A binder for this site has to satisfy two kinds of chemistry at once. The target, a DUF4178 domain-containing protein from Bacteroidota, exposes aromatic and aliphatic side chains along its strands and loops, and those same loops carry many aspartates and glutamates. Covering the oily surface is favorable, but stripping water from the nearby carboxylates is costly unless they receive other partners.

Target sequence: MKVVKDGNININLIVEGEGLGELKFGLQREDVTSLLGEPDEKESFSYTESEEDETESWHFDELELSLGFDKEDDWRLVTIAITSADYQFLDFTPIGLSKEEFKSKLKDKGVDDLGFDDLSSSENPSHELIFSDKLGMNFWFDEDSLSEVQWSPHFIDDDTVKWPELK

The starting design is a 74-residue minibinder: MSEEERERVLRGGKNLGRLVMFPPQYLLKKLRKEMKKMDEEQLEVLLEFFEKNNVKYREALIKAIKERLEEVRQ

Predicted complex (target, then binder):
Amino acid sequence: MKVVKDGNININLIVEGEGLGELKFGLQREDVTSLLGEPDEKESFSYTESEEDETESWHFDELELSLGFDKEDDWRLVTIAITSADYQFLDFTPIGLSKEEFKSKLKDKGVDDLGFDDLSSSENPSHELIFSDKLGMNFWFDEDSLSEVQWSPHFIDDDTVKWPELK
Amino acid sequence: MSEEERERVLRGGKNLGRLVMFPPQYLLKKLRKEMKKMDEEQLEVLLEFFEKNNVKYREALIKAIKERLEEVRQ
């Protein structure tokens, strides 16, 4: 279980559509700073030349955690990425599993909508993605070892995010 | 279509192909929003880009663009 340096937040559990333990999709940047402190790095990216199309990524090195906030959704938390084996998904640790072990774990849990992309190149010769639309999650594999999990909120429809309830 | 407009469409496609943190539903949401601003010729340029490039979710992106093209062509 990870305990953040300022005390009482539990961020051990990857929860599809919801967040990482108590760290929920829909939190504002200021809310996240109150919970986790300042990130080690911030990056900004835009897909278009529109001012409304900006994403800010926060990186917490010790936590091996990255958070994405999107201007179009009022700078709310919309993506989470982790690379540490300290995090749990369902009842297992995803980081470090082979593709076959991972698929077996998900089959045992009834997940049947996995997609696959092979993004290997001469510079990164074993770089593959397993993803699920139903879960809203990406599972990256390098050298047949699960190296990164990314996820986002669920959707009510194609254009409308289903924000978790914030208490 | 002007060469400047074509270049902007291609740049948008390249930027979408570089997204590392977005799972498919969220990436598709951004794509669908951008496609609402595009005419048929621009959509065809974008489709050709993804048909020629190996990016994550390529098949899903192509499907979404083709669906939008069907809507625009009605």
């Amino acid at each position: 279980m990870k305990v953040v340096k300022d005390g009482n937040i539990n961020i051990n559990l990857i929860v599809e559509g919801e967040g990482l333990g108590e760290l929920k999709f829909g939190l504002q940047r200021e809310d996240v700073t109150s919970l986790l402190g300042e990130p080690d790095e911030k990056e900004s990216f835009s897909y278009t030349e529109s001012e409304e199309d900006e994403t800010e990524s926060w990186h917490f090195d010790e936590l091996e955690l990255s958070l994405g906030f999107d201007k179009e959704d009022d700078w709310r938390l919309v993506t989470i990425a982790i690379t540490s084996a300290d995090y749990q998904f369902l009842d297992f640790t995803p980081i470090g599993l082979s593709k076959e072990e991972f698929k077996s774990k998900l089959k045992d849990k009834g997940v049947d909508d996995l997609g696959f992309d092979d993004l290997s190149s001469s510079e990164n010769p074993s770089h593959e993605l397993i993803f699920s639309d139903k879960l809203g999650m990406n599972f990256w594999f390098d050298e047949d070892s699960l190296s990164e999990v990314q996820w986002s909120p669920h959707f009510i429809d194609d254009d409308t995010v289903k924000w978790p309830e914030l208490k | 279509m002007s060469e400047e407009e074509r270049e902007r469409v291609l740049r948008g496609g390249k930027n979408l192909g570089r997204l590392v943190m977005f799972p498919p539903q969220y990436l598709l949401k951004k794509l669908r929003k951008e496609m609402k601003k595009m005419d048929e010729e621009q959509l065809e340029v974008l489709l050709e880009f993804f048909e020629k490039n190996n990016v994550k979710y390529r098949e899903a992106l192509i499907k979404a663009i083709k669906e939008r093209l069907e809507e625009v062509r009605q």

All structures and binding effects described here come from computer modelling, not from measurement. Each mutant makes one replacement in the running best, which at first is the starting design.

What does K30->W, in the binder's second helix, do to binding?

Prediction: The modelled interface deteriorates, and K30 stays. The lysine lies against target Y47 and forms salt bridges with target D53, D70 and E72. The tryptophan mutant cannot be placed with confidence, so its contacts are unknown. A bulky, neutral ring is probably a poor substitute for a positive charge among these carboxylates.

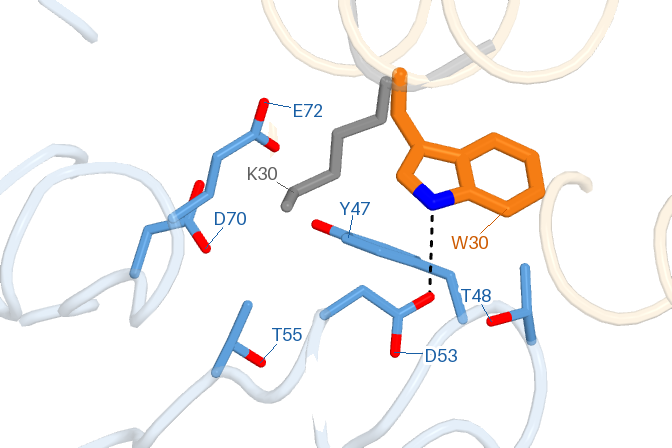
K30->W, with the old side chain in gray, the new one in orange, and target residues including Y47, D53, D70 and E72 in blue. In every panel, a dashed line is a polar contact in that particular model; the text goes by what most predictions agree on, which may be fewer bonds.

How does the binder fare with P23->S, in the loop between its first two helices?

Prediction: Predicted binding is about the same, so the running best keeps P23. Proline touches target G136, W151 and S152, whereas serine reaches only G136. Meanwhile, the backbone of binder F22 gains a hydrogen bond to target N138, which may offset the lost packing.

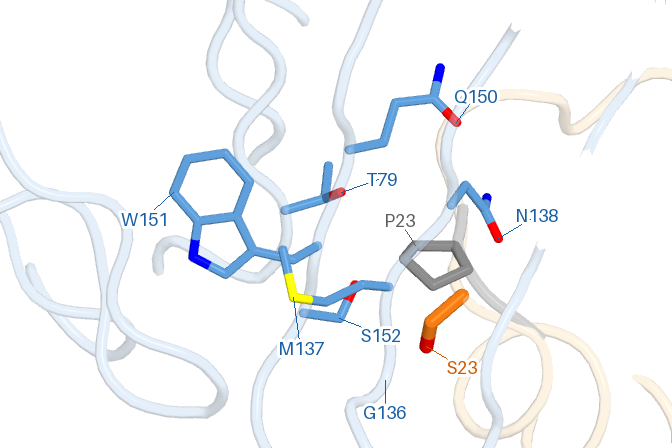
P23->S beside target G136, N138, W151 and S152.

In the same loop, what follows from L19->I?

Prediction: The modelled interface holds steady, and the replacement is not kept. Both isomers rest against target F45 and Y47. This aromatic pair seems to accept either branching pattern in a hydrophobic side chain of this size.

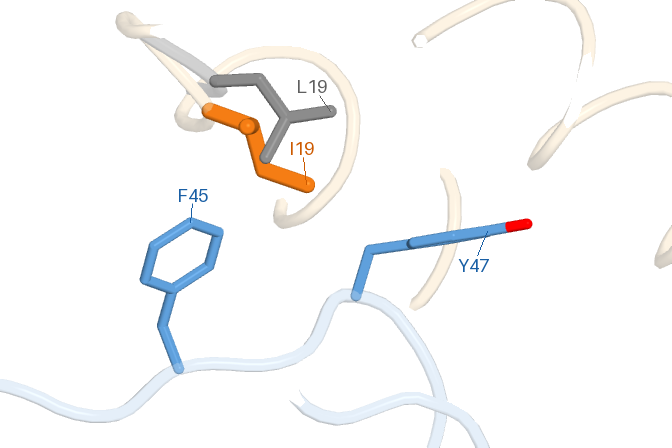
L19->I with target F45 and Y47.

What is the effect of F22->K, also in this binder loop?

Prediction: This replacement is predicted to diminish binding, so F22 remains. The phenyl ring sits against target Y47 and T79, and no reliable bound arrangement emerges with lysine. Although the target is acidic, this spot appears to call for nonpolar surface, and burying a charge here could be costly.

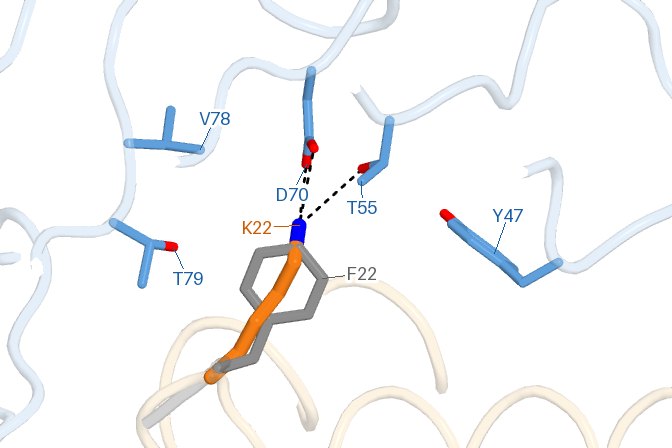
F22->K near target Y47, D70, V78 and T79.

Back in the binder's second helix, how does Y26->N compare with the running best?

Prediction: Predicted binding is weaker, and the mutant is set aside. Tyrosine hydrogen-bonds to target D70 and D73 while packing against target V78 and F155. The mutant's position on the target is uncertain, but a short, polar asparagine would plausibly cover those hydrophobic residues poorly.

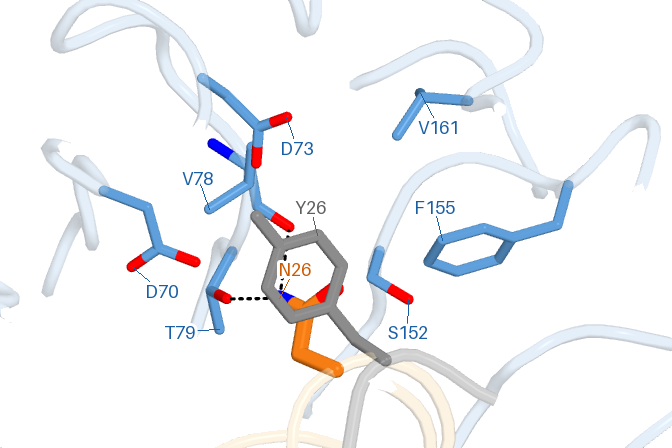
Y26->N among target D70, D73, V78 and F155.

What happens with K56->P, in a later loop of the binder?

Prediction: The modelled interface improves, making this mutant the running best. Lysine lies against target L129 and W140, while proline meets target L119 instead. Elsewhere, binder V20 gains contact with target W140 and binder K33 forms a salt bridge with target E52, although binder M21 loses target S66 and L67. Proline restricts the backbone and may hold the loop in a shape that suits this nonpolar patch.

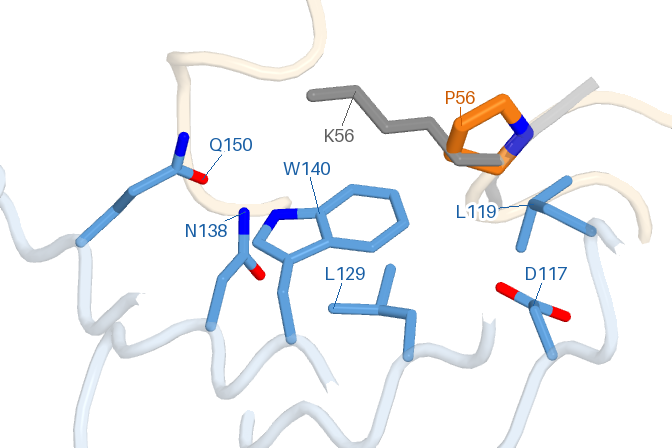
K56->P with target L119, L129 and W140.

With P56 in place, what does the loop replacement P23->F do?

Prediction: It is predicted to diminish binding and is dropped. Proline nestles against target G136, M137, W151 and S152, but phenylalanine lands on a different patch, target Y47, T55, V78 and T79. Binder V20 loses its contact with target W140 and its backbone hydrogen bond to target Q150, and binder F22 leaves target T79. Since serine is tolerated here, the likely problem is bulk that displaces the loop.

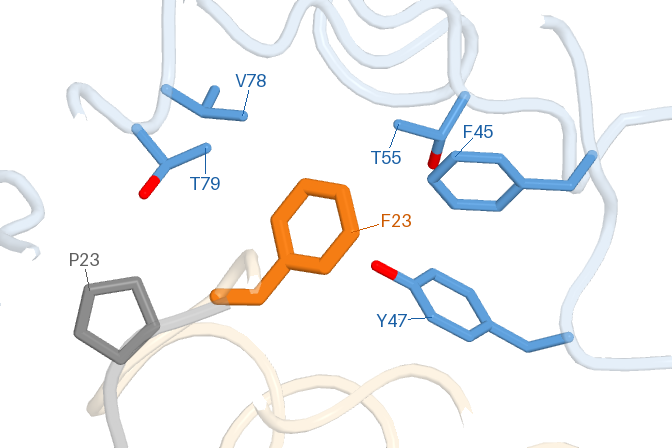
P23->F near target Y47, T55, V78 and T79, with the old binder laid onto the new pose.

How does Q25->F, early in the binder's second helix, turn out?

Prediction: The modelled interface deteriorates, so Q25 is retained. Either side chain touches target F155, meaning that the ring finds no new partner, and the salt bridge from binder K33 to target E52 disappears. These small shifts do not clearly explain the result.

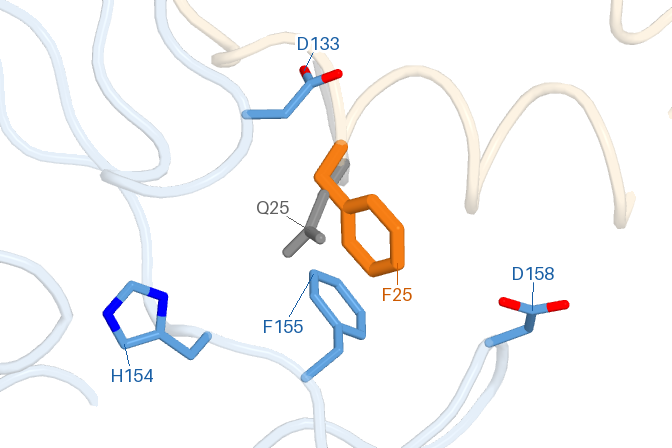
Q25->F beside target D133, H154, F155 and D158.

One position along, what comes of Y26->V?

Prediction: Predicted binding hardly changes, and Y26 stays. Valine keeps the contact with target F155 but gives up target V78 and the hydrogen bonds to target D70 and D73. Among other shifts, binder F22 gains a backbone hydrogen bond to target N138. Set beside the asparagine mutant, this suggests that nonpolar character matters more here than the tyrosine hydroxyl.

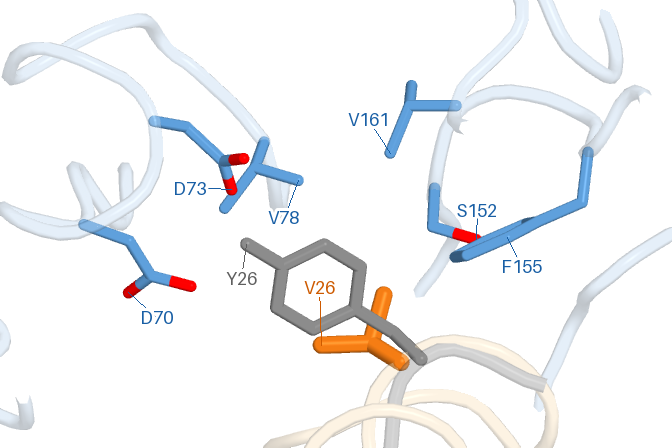
Y26->V with target D70, D73, V78 and F155.

Does K37->R, farther down that helix, alter the interface?

Prediction: The modelled interface is about as good as before, and the running best stands. Both side chains only graze target S50, so exchanging one positive group for another has little to act on. Binder K36 loses its salt bridge with target D159 at no evident net cost.

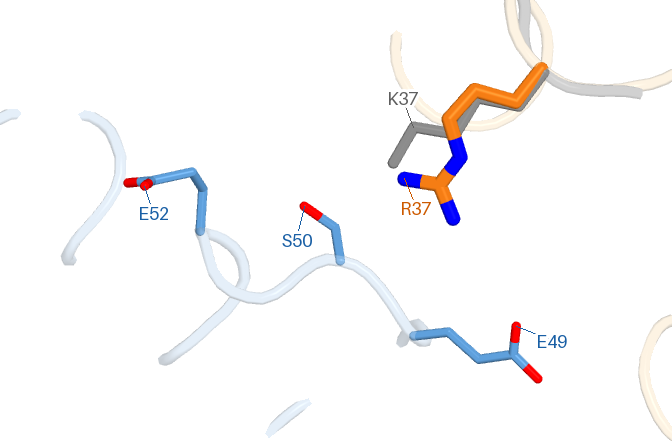
K37->R near target E49, S50 and E52.

What is the result of Y57->H, next to P56 in the binder's later loop?

Prediction: Predicted binding is stronger, and H57 is carried forward. Like tyrosine, histidine packs against target L129 and F131, hydrogen-bonds to target N138 and makes a backbone hydrogen bond to target D117, though it no longer packs against N138. Binder P56 gains target W140, while binder P24 loses target F131. The smaller ring may let the loop settle more comfortably while preserving its polar contacts.

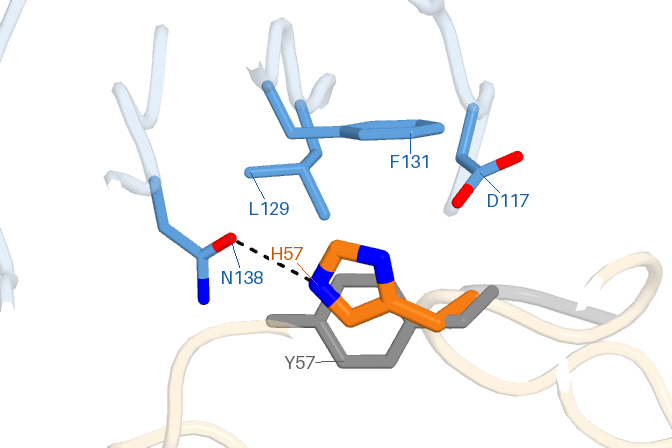
Y57->H among target D117, L129, F131 and N138.

How does this running best respond to P56->V?

Prediction: The modelled interface deteriorates, and proline keeps its place. Valine touches the same target residues, L119 and W140. However, binder H57 loses target L129 and binder K30 loses its salt bridge with target D53, and new contacts at binder N15, P24 and K37 evidently do not compensate. With both lysine and valine behind proline, backbone shape probably matters more than hydrophobicity alone.

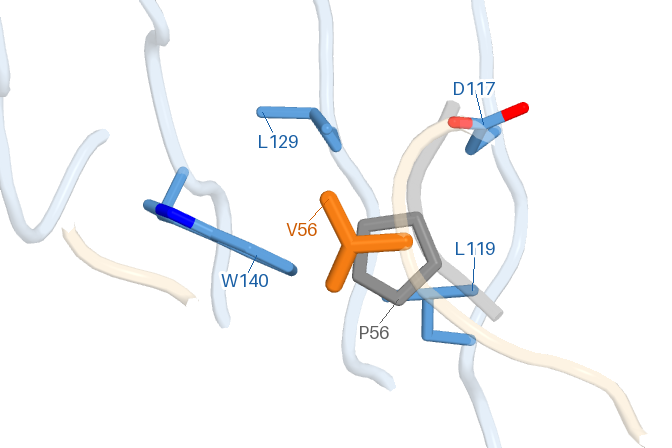
P56->V beside target L119, L129 and W140.

What does Q25->F do now that the binder carries H57?

Prediction: Predicted binding is again weaker, so glutamine remains. In this background, Q25 hydrogen-bonds to the backbone of target D133 as well as touching target F155. Phenylalanine contacts both but cannot make that bond. Together, the two results suggest that a polar side chain suits this position better than an aromatic one.

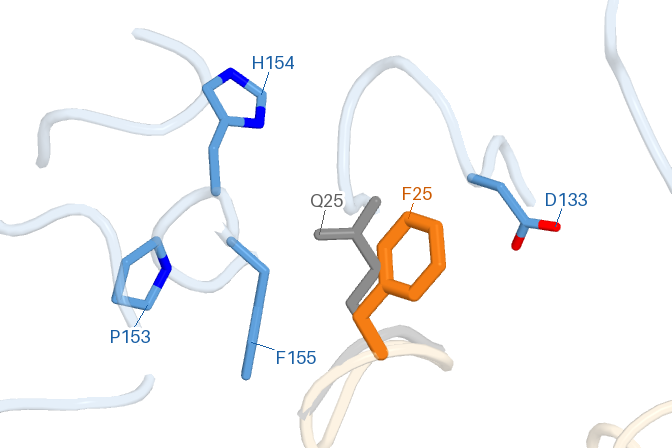
Q25->F with target D133, P153, H154 and F155.

At the start of the binder's second helix, what is the effect of P24->E?

Prediction: The replacement is predicted to boost binding and joins the running best. Proline only brushes target D133 and N138. Glutamate packs against D133, bringing two negative charges close, so its own contacts do not readily explain the gain. The benefit may be indirect, since binder M21 now packs against target T79 and makes a backbone hydrogen bond to it.

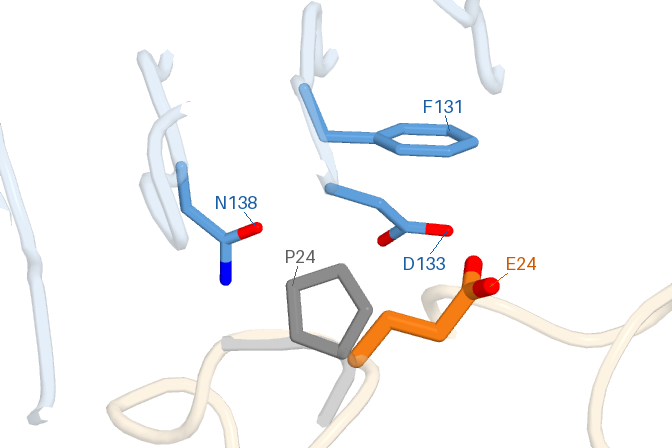
P24->E near target F131, D133 and N138.

How does Y26->M fare in the same helix?

Prediction: The modelled interface improves, and M26 is kept. Methionine gives up the hydrogen bonds to target D70 and D73, keeps target V78 and F155, and adds target S152. Binder F22 now touches target D70 and binder K33 pairs with target D53, while binder M21 loses its contacts with target T79 and binder L16 leaves target Y47. A flexible, nonpolar chain may fit this patch better than tyrosine while reaching farther than valine.

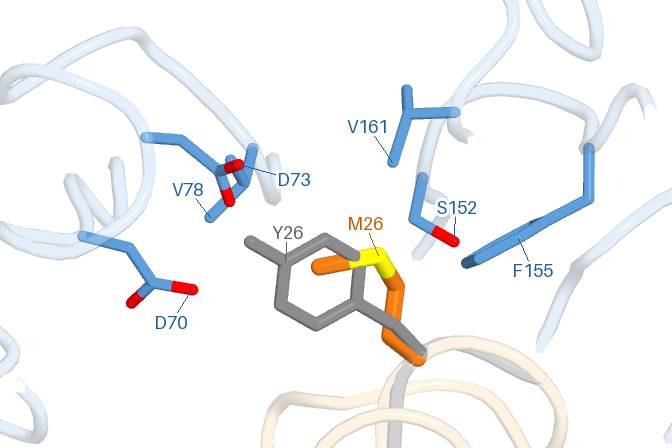
Y26->M among target D70, D73, V78, S152 and F155.

In the binder's first helix, what follows from R8->K?

Prediction: Predicted binding is essentially unchanged, and R8 stays. Arginine rests against target E49, which the shorter lysine scarcely reaches. The positive charge is preserved, and the packing itself appears to contribute little.

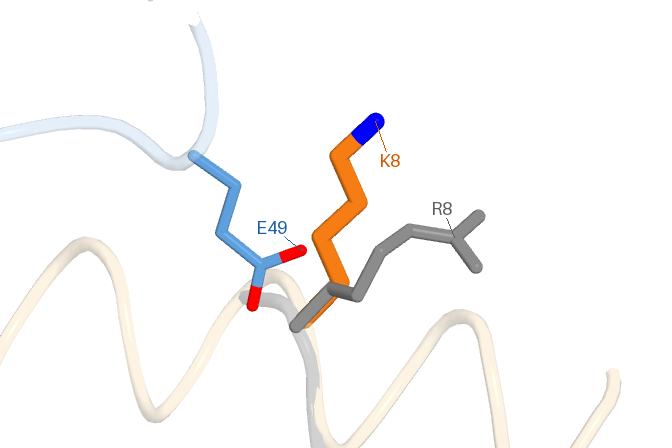
R8->K beside target E49.

About one turn along that helix, what does G12->F do?

Prediction: Predicted binding is stronger, and this mutant becomes the running best. Glycine, having no side chain, makes only glancing contact with target Y47. Phenylalanine packs against target T48, and binder N15 gains a hydrogen bond to the backbone of target Y47. The ring probably fills empty space and steadies the helix against this target loop.

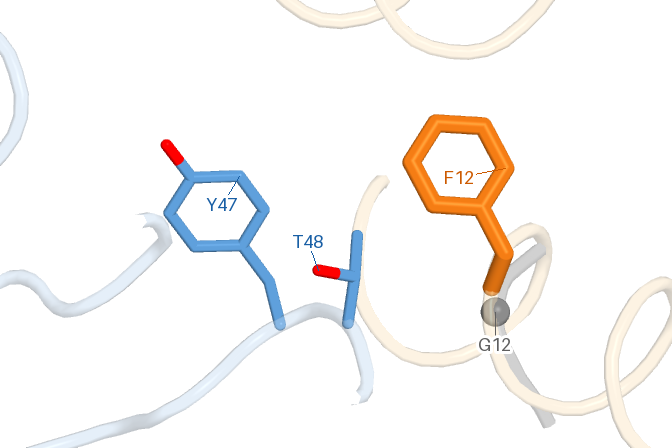
G12->F with target Y47 and T48.

The best design overall combines G12->F, P24->E, Y26->M, K56->P and Y57->H. Its interface is modelled with confidence and is predicted to be far better than that of the starting design.

Final sequence: MSEEERERVLRFGKNLGRLVMFPEQMLLKKLRKEMKKMDEEQLEVLLEFFEKNNVPHREALIKAIKERLEEVRQ

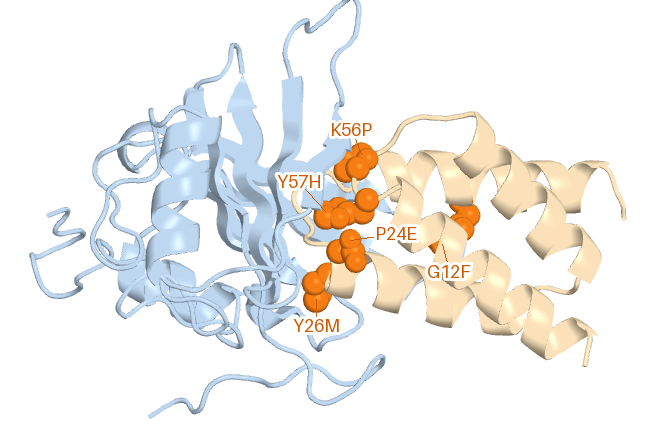
The whole final complex, with the target in pale blue, the binder in pale orange and the side chains that differ from the start as orange spheres.

For this target, the predictions favor a binder with a nonpolar center and positive charges facing the acidic residues around it. In the central loop, binder position 19 takes leucine or isoleucine against target F45 and Y47, position 22 suits an aromatic ring against target V78 and T79, and position 23 needs a compact residue. Binder position 26 does best with methionine against target V78, S152 and F155, and phenylalanine at binder position 12 extends the packing to target T48.

In the later loop, the predictions favor proline at binder position 56, against target L119 and W140, and histidine at 57, where a small ring combines packing with a hydrogen bond to target N138. They also favor lysine at binder position 30, facing target D70 and E72. Binder R11, K29, R32, K33 and K36 form further salt bridges, though no mutant tests them directly. Glutamine is preferred to phenylalanine at binder position 25, and glutamate to proline at 24, the latter for unclear reasons.

The changes to avoid in the binder are bulky rings at positions 23, 25 and 30, lysine in place of the ring at 22, a short polar side chain at 26, and loss of the proline at 56.